Q: Which surface of the target, the anti-sigma F factor antagonist from Bacillota, does the binder cover?

The target's sequence is MEFSMDILKNYLIVKLKGELDHHTSEDVRKKIDQQYYNNNLMNIILDLRGLSFMDSSGIGLIIGRYRNCKERKGRVFIVSTNPYIDRILKMSGLLKIINIYSSIDEAIKD

The starting 69-residue minibinder is GLEEFEEFLRELRRFYDEELPDEDAQFFIDILLDNAEEIAEILEDPEDFALFESLIRQFFPPFYEYLAQ

Structure prediction before any mutation:
Amino acid sequence: MEFSMDILKNYLIVKLKGELDHHTSEDVRKKIDQQYYNNNLMNIILDLRGLSFMDSSGIGLIIGRYRNCKERKGRVFIVSTNPYIDRILKMSGLLKIINIYSSIDEAIKD
Amino acid sequence: GLEEFEEFLRELRRFYDEELPDEDAQFFIDILLDNAEEIAEILEDPEDFALFESLIRQFFPPFYEYLAQ
Repeated sequence: MEFSMDILKNYLIVKLKGELDHHTSEDVRKKIDQQYYNNNLMNIILDLRGLSFMDSSGIGLIIGRYRNCKERKGRVFIVSTNPYIDRILKMSGLLKIINIYSSIDEAIKD
Repeated sequence: GLEEFEEFLRELRRFYDEELPDEDAQFFIDILLDNAEEIAEILEDPEDFALFESLIRQFFPPFYEYLAQ
């Protein structure tokens, strides 16, 4: 599992590569929260295009970041082009509360 | 069907409300309840049902331990 983070305006842009599961999600969660709060950001873009696998811990990571952003009147944006990941997001109900985009540029323009 | 699915979600919700209070679990279950009709239609496919059950079981282990008693 590899991930990188960048800051653009009040967005934290998180790019994930590999598998997001119970072995990897805690470290990702902690580092996202550190950057998000330490820099007083509002929005998070989760770029899942590099993921090959996601389980329930990944769902939990997304839900937790959604709650954090909502408390600050910010939003979480998902970037995904993977039908497998989209299917998991759909059956977890997340598509009704979080918008999905095909690129980071599309997410920022919204 | 939908009635059975909603009953499952309400039982799950009650567990995390009364037996093992957990606000994060409550929040996710409320999302599932708000979308129950659409999710129930997806779950008519046996492969989707199996994937969903696996994800839910991993997310709510204390509830499934409670049911096993």

A: A mostly helical patch around target residues 55–67 and 87–97, plus the loop residue H22. Every structure and binding effect here is computed by prediction, not measured. Each step makes replacements in the baseline, the best binder so far.

Q: Assume F27Y/F59N were introduced. Is binding predicted to drop?

A: Yes, it is predicted to drop. Both replacements add polarity, in binder helices 2 and 3 respectively. Neither the start nor the variant docks reliably, so contacts cannot explain the loss.

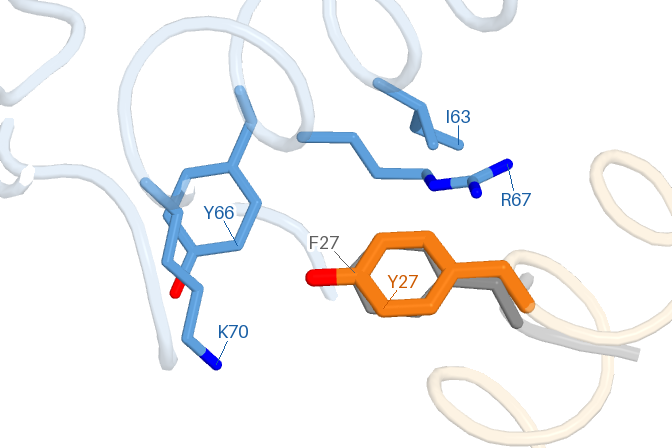
F27Y near target I63, Y66, R67 and K70, with the old side chain gray, the new one orange and target residues blue. Here and below, any dashes link polar atoms that lie close in one sampled model; the description keeps to bonds found in a majority of the models.

Q: Is the binder expected to do better with F27V/F59L?

A: No, worse. Smaller aliphatic side chains take the place of both rings, and the placement remains too uncertain to interpret.

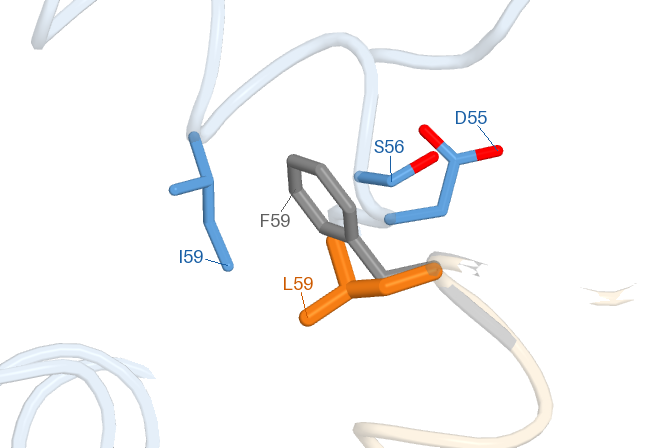
F59L near target D55, S56 and I59, with the old binder laid onto the new pose.

Q: Is predicted binding diminished in the F28W/D48S variant?

A: No, it is greatly enhanced, and this becomes the baseline. The binder now docks confidently. Its W28, in helix 2, rests against target I59, I63 and S92 and hydrogen-bonds to the S92 backbone. Its S48, in helix 3, hydrogen-bonds to target R87. Tryptophan offers a broad nonpolar face and a donor that phenylalanine lacks, which plausibly anchors the pose, though neither replacement is isolated.

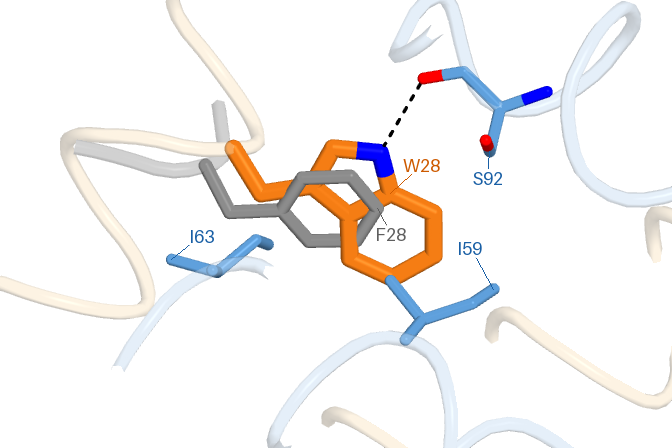
F28W with target I59, I63 and S92.

Q: Is D24L/E38Q/F52I worth pursuing for binding?

A: No, it is predicted to bind far worse, and the pose becomes uncertain. In the baseline, binder D24 and E38 form salt bridges with target R67 and K96, while binder F52 lies against target M91. Losing both charges and the ring may remove too much support at once.

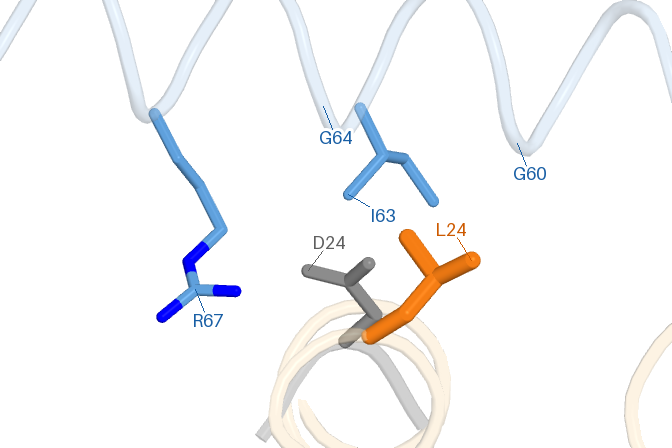
D24L near target G60, I63, G64 and R67, with the variant laid onto the earlier pose.

Q: Quick check on F27Y/L32I/E47D: gain, loss, or wash?

A: A predicted loss. Binder Y27 keeps the phenylalanine's contacts with target I63, Y66 and R67 but loses I97. Binder I32 only grazes target S92, where leucine fitted snugly. Binder 47 goes from brushing target R87 to a backbone hydrogen bond with it, which apparently does not offset the looser packing.

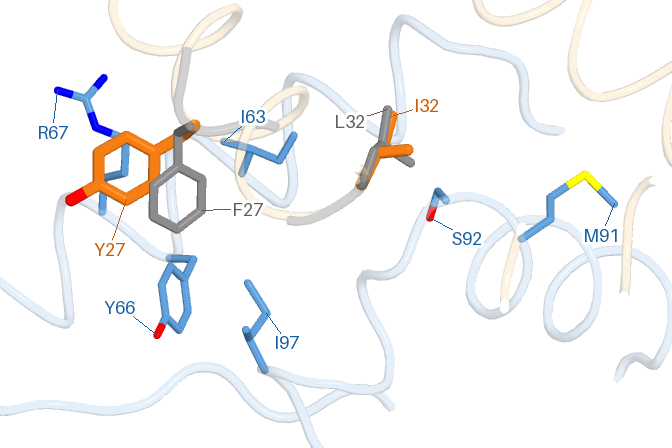
F27Y and L32I with target I63, Y66, R67, M91, S92 and I97.

Q: If E23D/E38A/F59K were made, would predicted binding suffer?

A: Yes, severely. The shorter binder D23 and uncharged A38 lose their salt bridges to target R67 and K96. Binder F59 lay against target S56 and G60, with a backbone hydrogen bond to S56, whereas K59 hardly reaches S56. Binder I39 picks up target M91, but binder F27 loses target I97. Several of these losses could contribute.

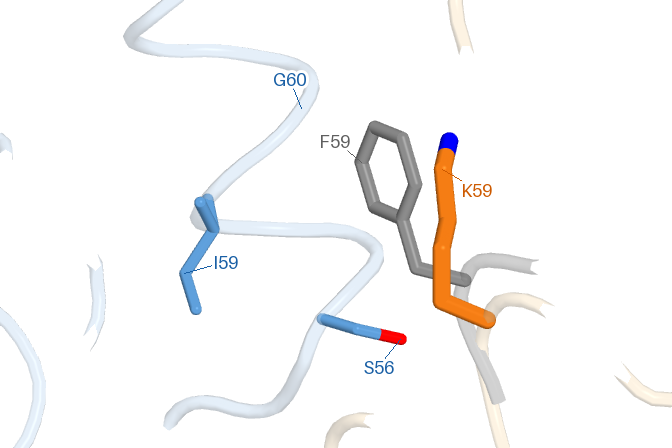
F59K with target S56, I59 and G60.

Q: Assume E23Q/I31S were introduced. Is binding predicted to drop?

A: Yes, sharply. Binder Q23 reduces the salt bridge with target R67 to a hydrogen bond. Binder I31 covered target G93 and I97; serine instead hydrogen-bonds to the G93 backbone, as binder N35 now does too. These bonds seem a poor substitute for nonpolar bulk.

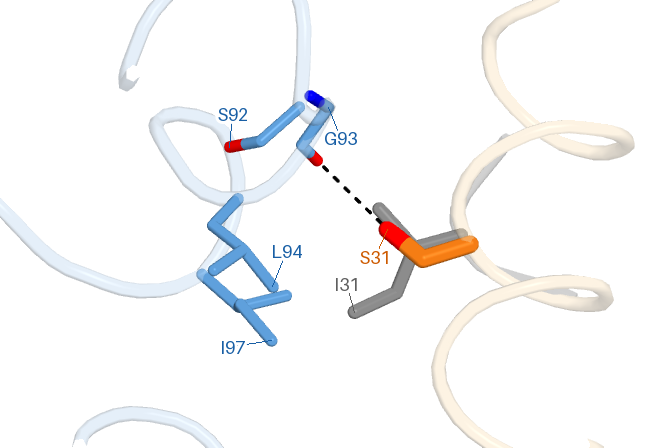
I31S with target S92, G93, L94 and I97.

Q: Is the binder expected to do better with I31L/S48Q?

A: Yes, better, and both replacements enter the baseline. Binder L31 keeps target G93 and I97 and adds L94, perhaps because leucine branches farther from the backbone. Binder Q48 trades serine's hydrogen bond to target R87 for packing against R87 and M91. Elsewhere, binder L55 gains a backbone hydrogen bond to target S56, while binder D45 loses its salt bridge to target R87 and binder Q58 its packing on target S56.

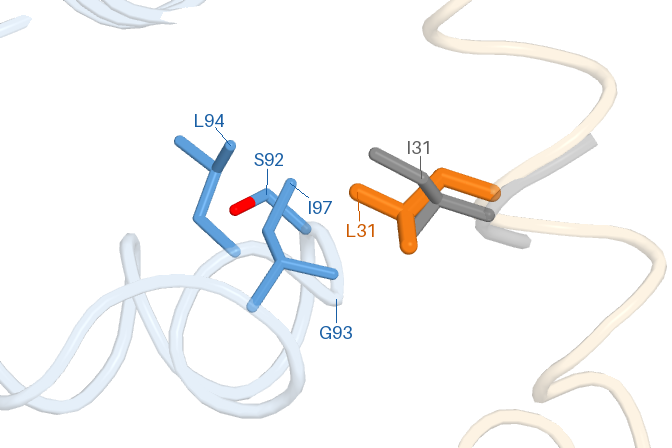
I31L with target S92, G93, L94 and I97.

Q: Is predicted binding diminished in the F27Y/N35H variant?

A: Yes, greatly. Binder Y27 retains target Y66 and R67 but loses both I63 and I97, suggesting that the hydroxyl shifts the ring off its nonpolar seat. Binder H35 lies against target K96, as asparagine did, and binder L55 loses its backbone bond to target S56. All the F27Y variants have fared worse, though each carries other replacements.

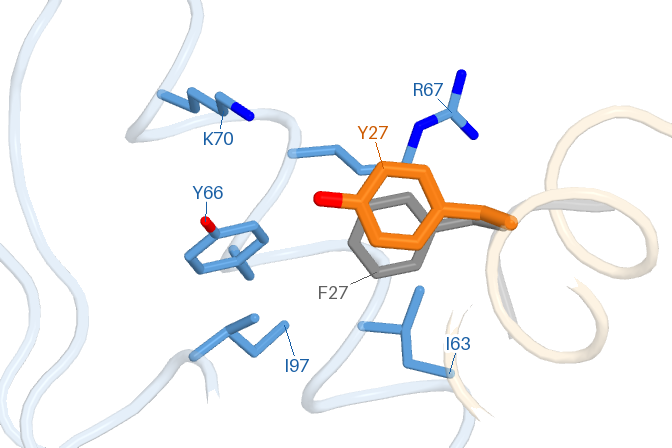
F27Y with target I63, Y66, R67, K70 and I97.

Q: Is E23Q/Q58W worth pursuing for binding?

A: No, it is predicted to bind far worse. Binder Q23 again keeps just a hydrogen bond to target R67. Binder Q58, in helix 3, hydrogen-bonded to target D55 and S56, including the S56 backbone; tryptophan abandons that network and leans on target H22. Binder L55 also shifts from target I88 to M91. A bulky ring seems ill suited to this polar spot.

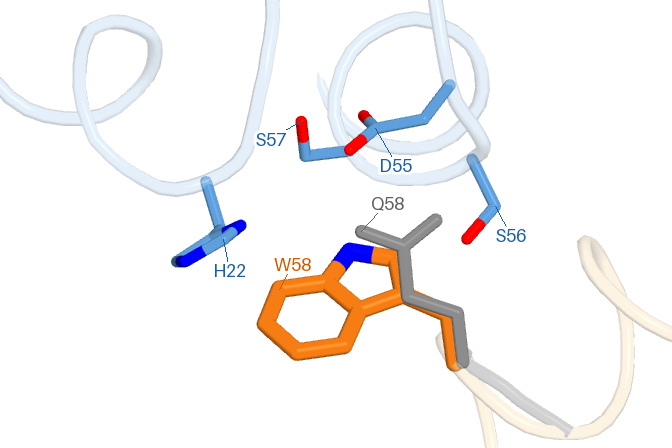
Q58W with target H22, D55, S56 and S57.

Q: And D24N/E47D: gain, loss, or wash?

A: A predicted wash, so the baseline stays. Binder N24 hydrogen-bonds to target R67 in place of the salt bridge, and binder 47 has no lasting target contact before or after.

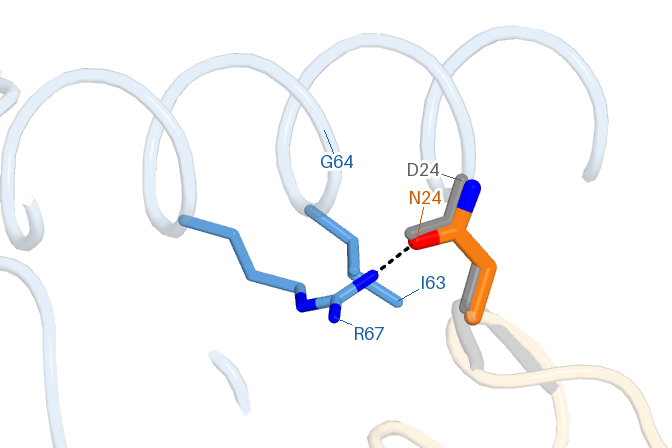
D24N with target I63, G64 and R67.

Q: If D24N/L67V were made, would predicted binding suffer?

A: No, it would hold about steady, leaving the baseline unchanged. Binder 67 makes no consistent target contact either way, and binder N24 again hydrogen-bonds to target R67. A neutral partner seems sufficient here, perhaps because binder E23 still supplies a charge.

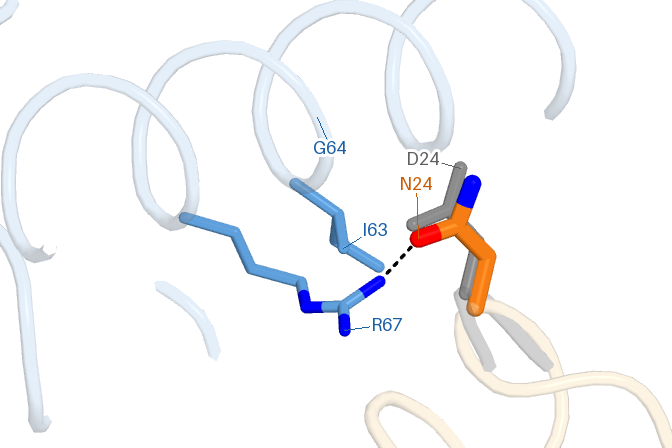
D24N beside target I63, G64 and R67.

Q: Assume E23Q/Q58N were introduced. Is binding predicted to drop?

A: No, it is predicted to stay about level, and the baseline stands. Binder Q23 hydrogen-bonds to target R67 instead of forming a salt bridge. Binder N58 loses the hydrogen bond to target D55 but keeps those to S56 and packs against both. Binder L51 and L55 gain contact with target R87 and M91, respectively. With E23Q tolerated here, the tryptophan probably explains the E23Q/Q58W loss.

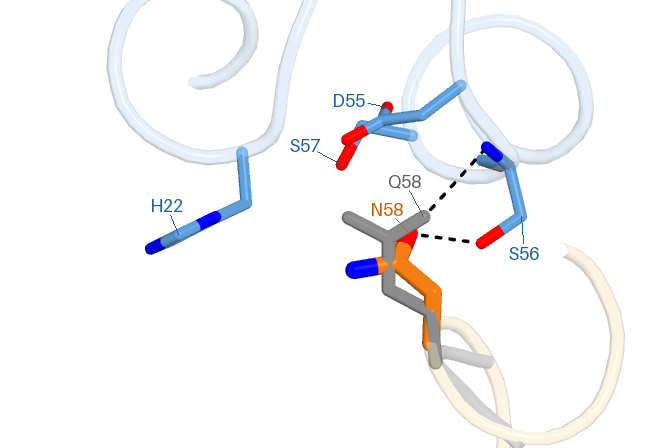
Q58N with target H22, D55, S56 and S57.

Q: Is the binder expected to do better with Q48D/P61S/F63Y?

A: Yes, better, and all three join the baseline. Binder 48 returns to its original aspartate, turning packing against target R87 into a salt bridge while keeping target M91. Binder D24 gains packing on target I63, binder L51 on target R87, and binder E47 gains a backbone hydrogen bond to that arginine. Binder L55 loses its backbone bond to target S56. The charge pair is an appealing explanation, but binder 61 and 63, with no lasting target contact before or after, could act through helix 3's shape.

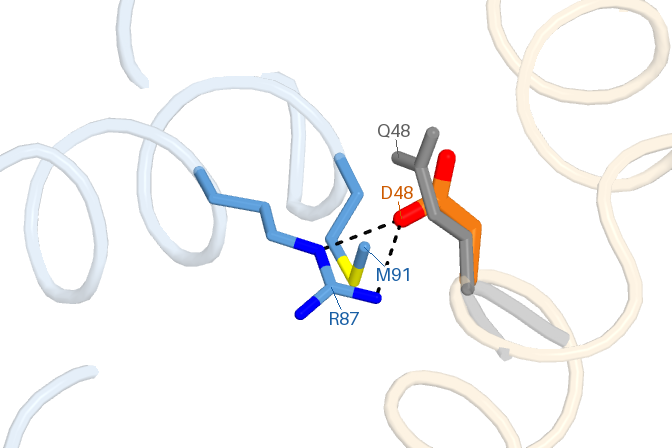
Q48D with target R87 and M91.

Q: Is predicted binding diminished in the L32N/E38D/F52Y variant?

A: Yes, greatly. Binder D38 preserves the salt bridge to target K96, and binder Y52 still rests on target M91. However, binder N32 only skims target M91 and S92, where leucine sat firmly on S92, and binder I42 loses target M91. Weaker nonpolar packing is the likeliest cause.

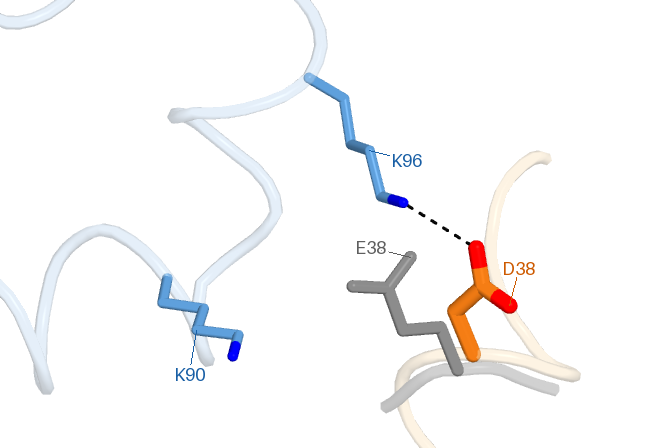
E38D with target K90 and K96.

Q: Is L31A/D48S/F59W worth pursuing for binding?

A: No, it is predicted to bind far worse, with no dependable pose. Alanine removes the bulk covering target G93, L94 and I97, serine removes the charge facing target R87, and tryptophan may crowd target S56. An earlier baseline docked with binder S48, so the other two are more suspect.

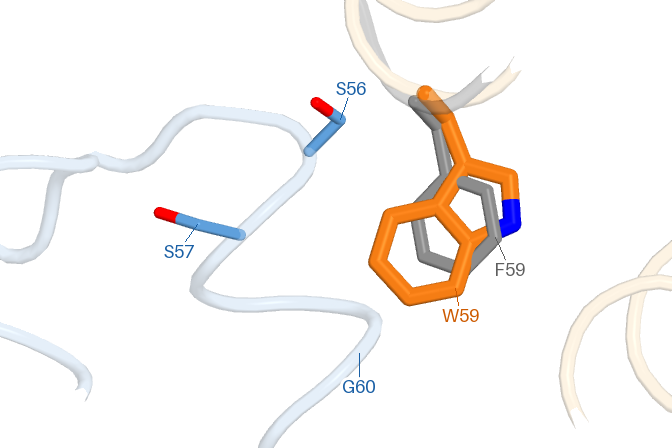
F59W with target S56, S57 and G60.

Q: Quick check on E47L/L55Q/Q58A: gain, loss, or wash?

A: A large predicted loss, and docking becomes unreliable. In the baseline, binder E47 makes a backbone hydrogen bond to target R87, binder L55 nestles against target D55, S56, I59 and I88, and binder Q58 hydrogen-bonds to target D55 and S56. The variant puts a polar group on a partly nonpolar patch and removes the neighboring amide; either could hurt.

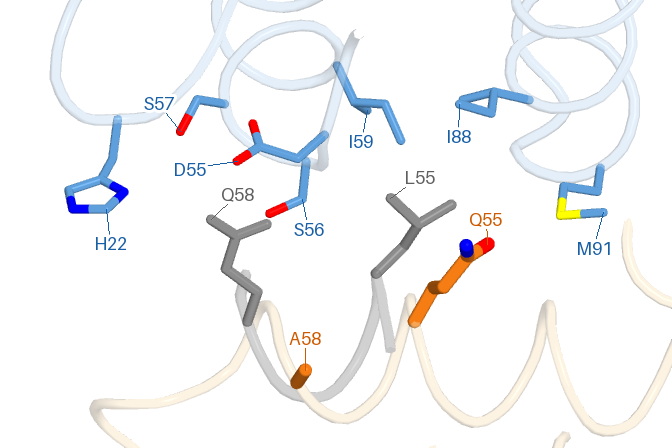
L55Q and Q58A near target H22, D55, S56, S57, I59, I88 and M91, with the variant laid onto the earlier pose.

Q: Which design comes out best overall?

A: The start with F28W/I31L/P61S/F63Y, which has a confident interface and is predicted to bind far better than the original.

Its sequence is GLEEFEEFLRELRRFYDEELPDEDAQFWIDLLLDNAEEIAEILEDPEDFALFESLIRQFFSPYYEYLAQ

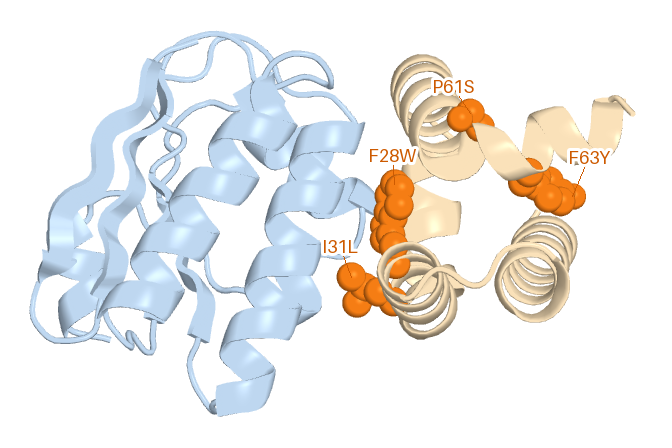
The final complex, with the target pale blue, the binder pale orange and side chains differing from the start as orange spheres.

Q: What does this target want from a binder?

A: The predictions favor a nonpolar core with polar edges, though replacements came in groups, so individual roles are inferred. On binder helix 2, they favor F27 against target I63, Y66, R67 and I97, W28 against target I59, I63 and S92, L31 over target G93, L94 and I97, and L32 on target S92. On helix 3, binder L51 and F52 cover target M91, binder L55 meets target I59 and I88, and binder F59 rests on target S56.

At the edges, they favor acids at binder 38 and 48, facing target K96 and R87, and an amide at binder 58 for target S56. Binder 23 and 24 pair with target R67, and either seems to tolerate an amide while the other stays acidic.

The predictions discourage tyrosine at binder 27, small side chains at 31, polar ones at 32 or 55, tryptophan or alanine at 58, replacing F59, and removing several salt bridges together.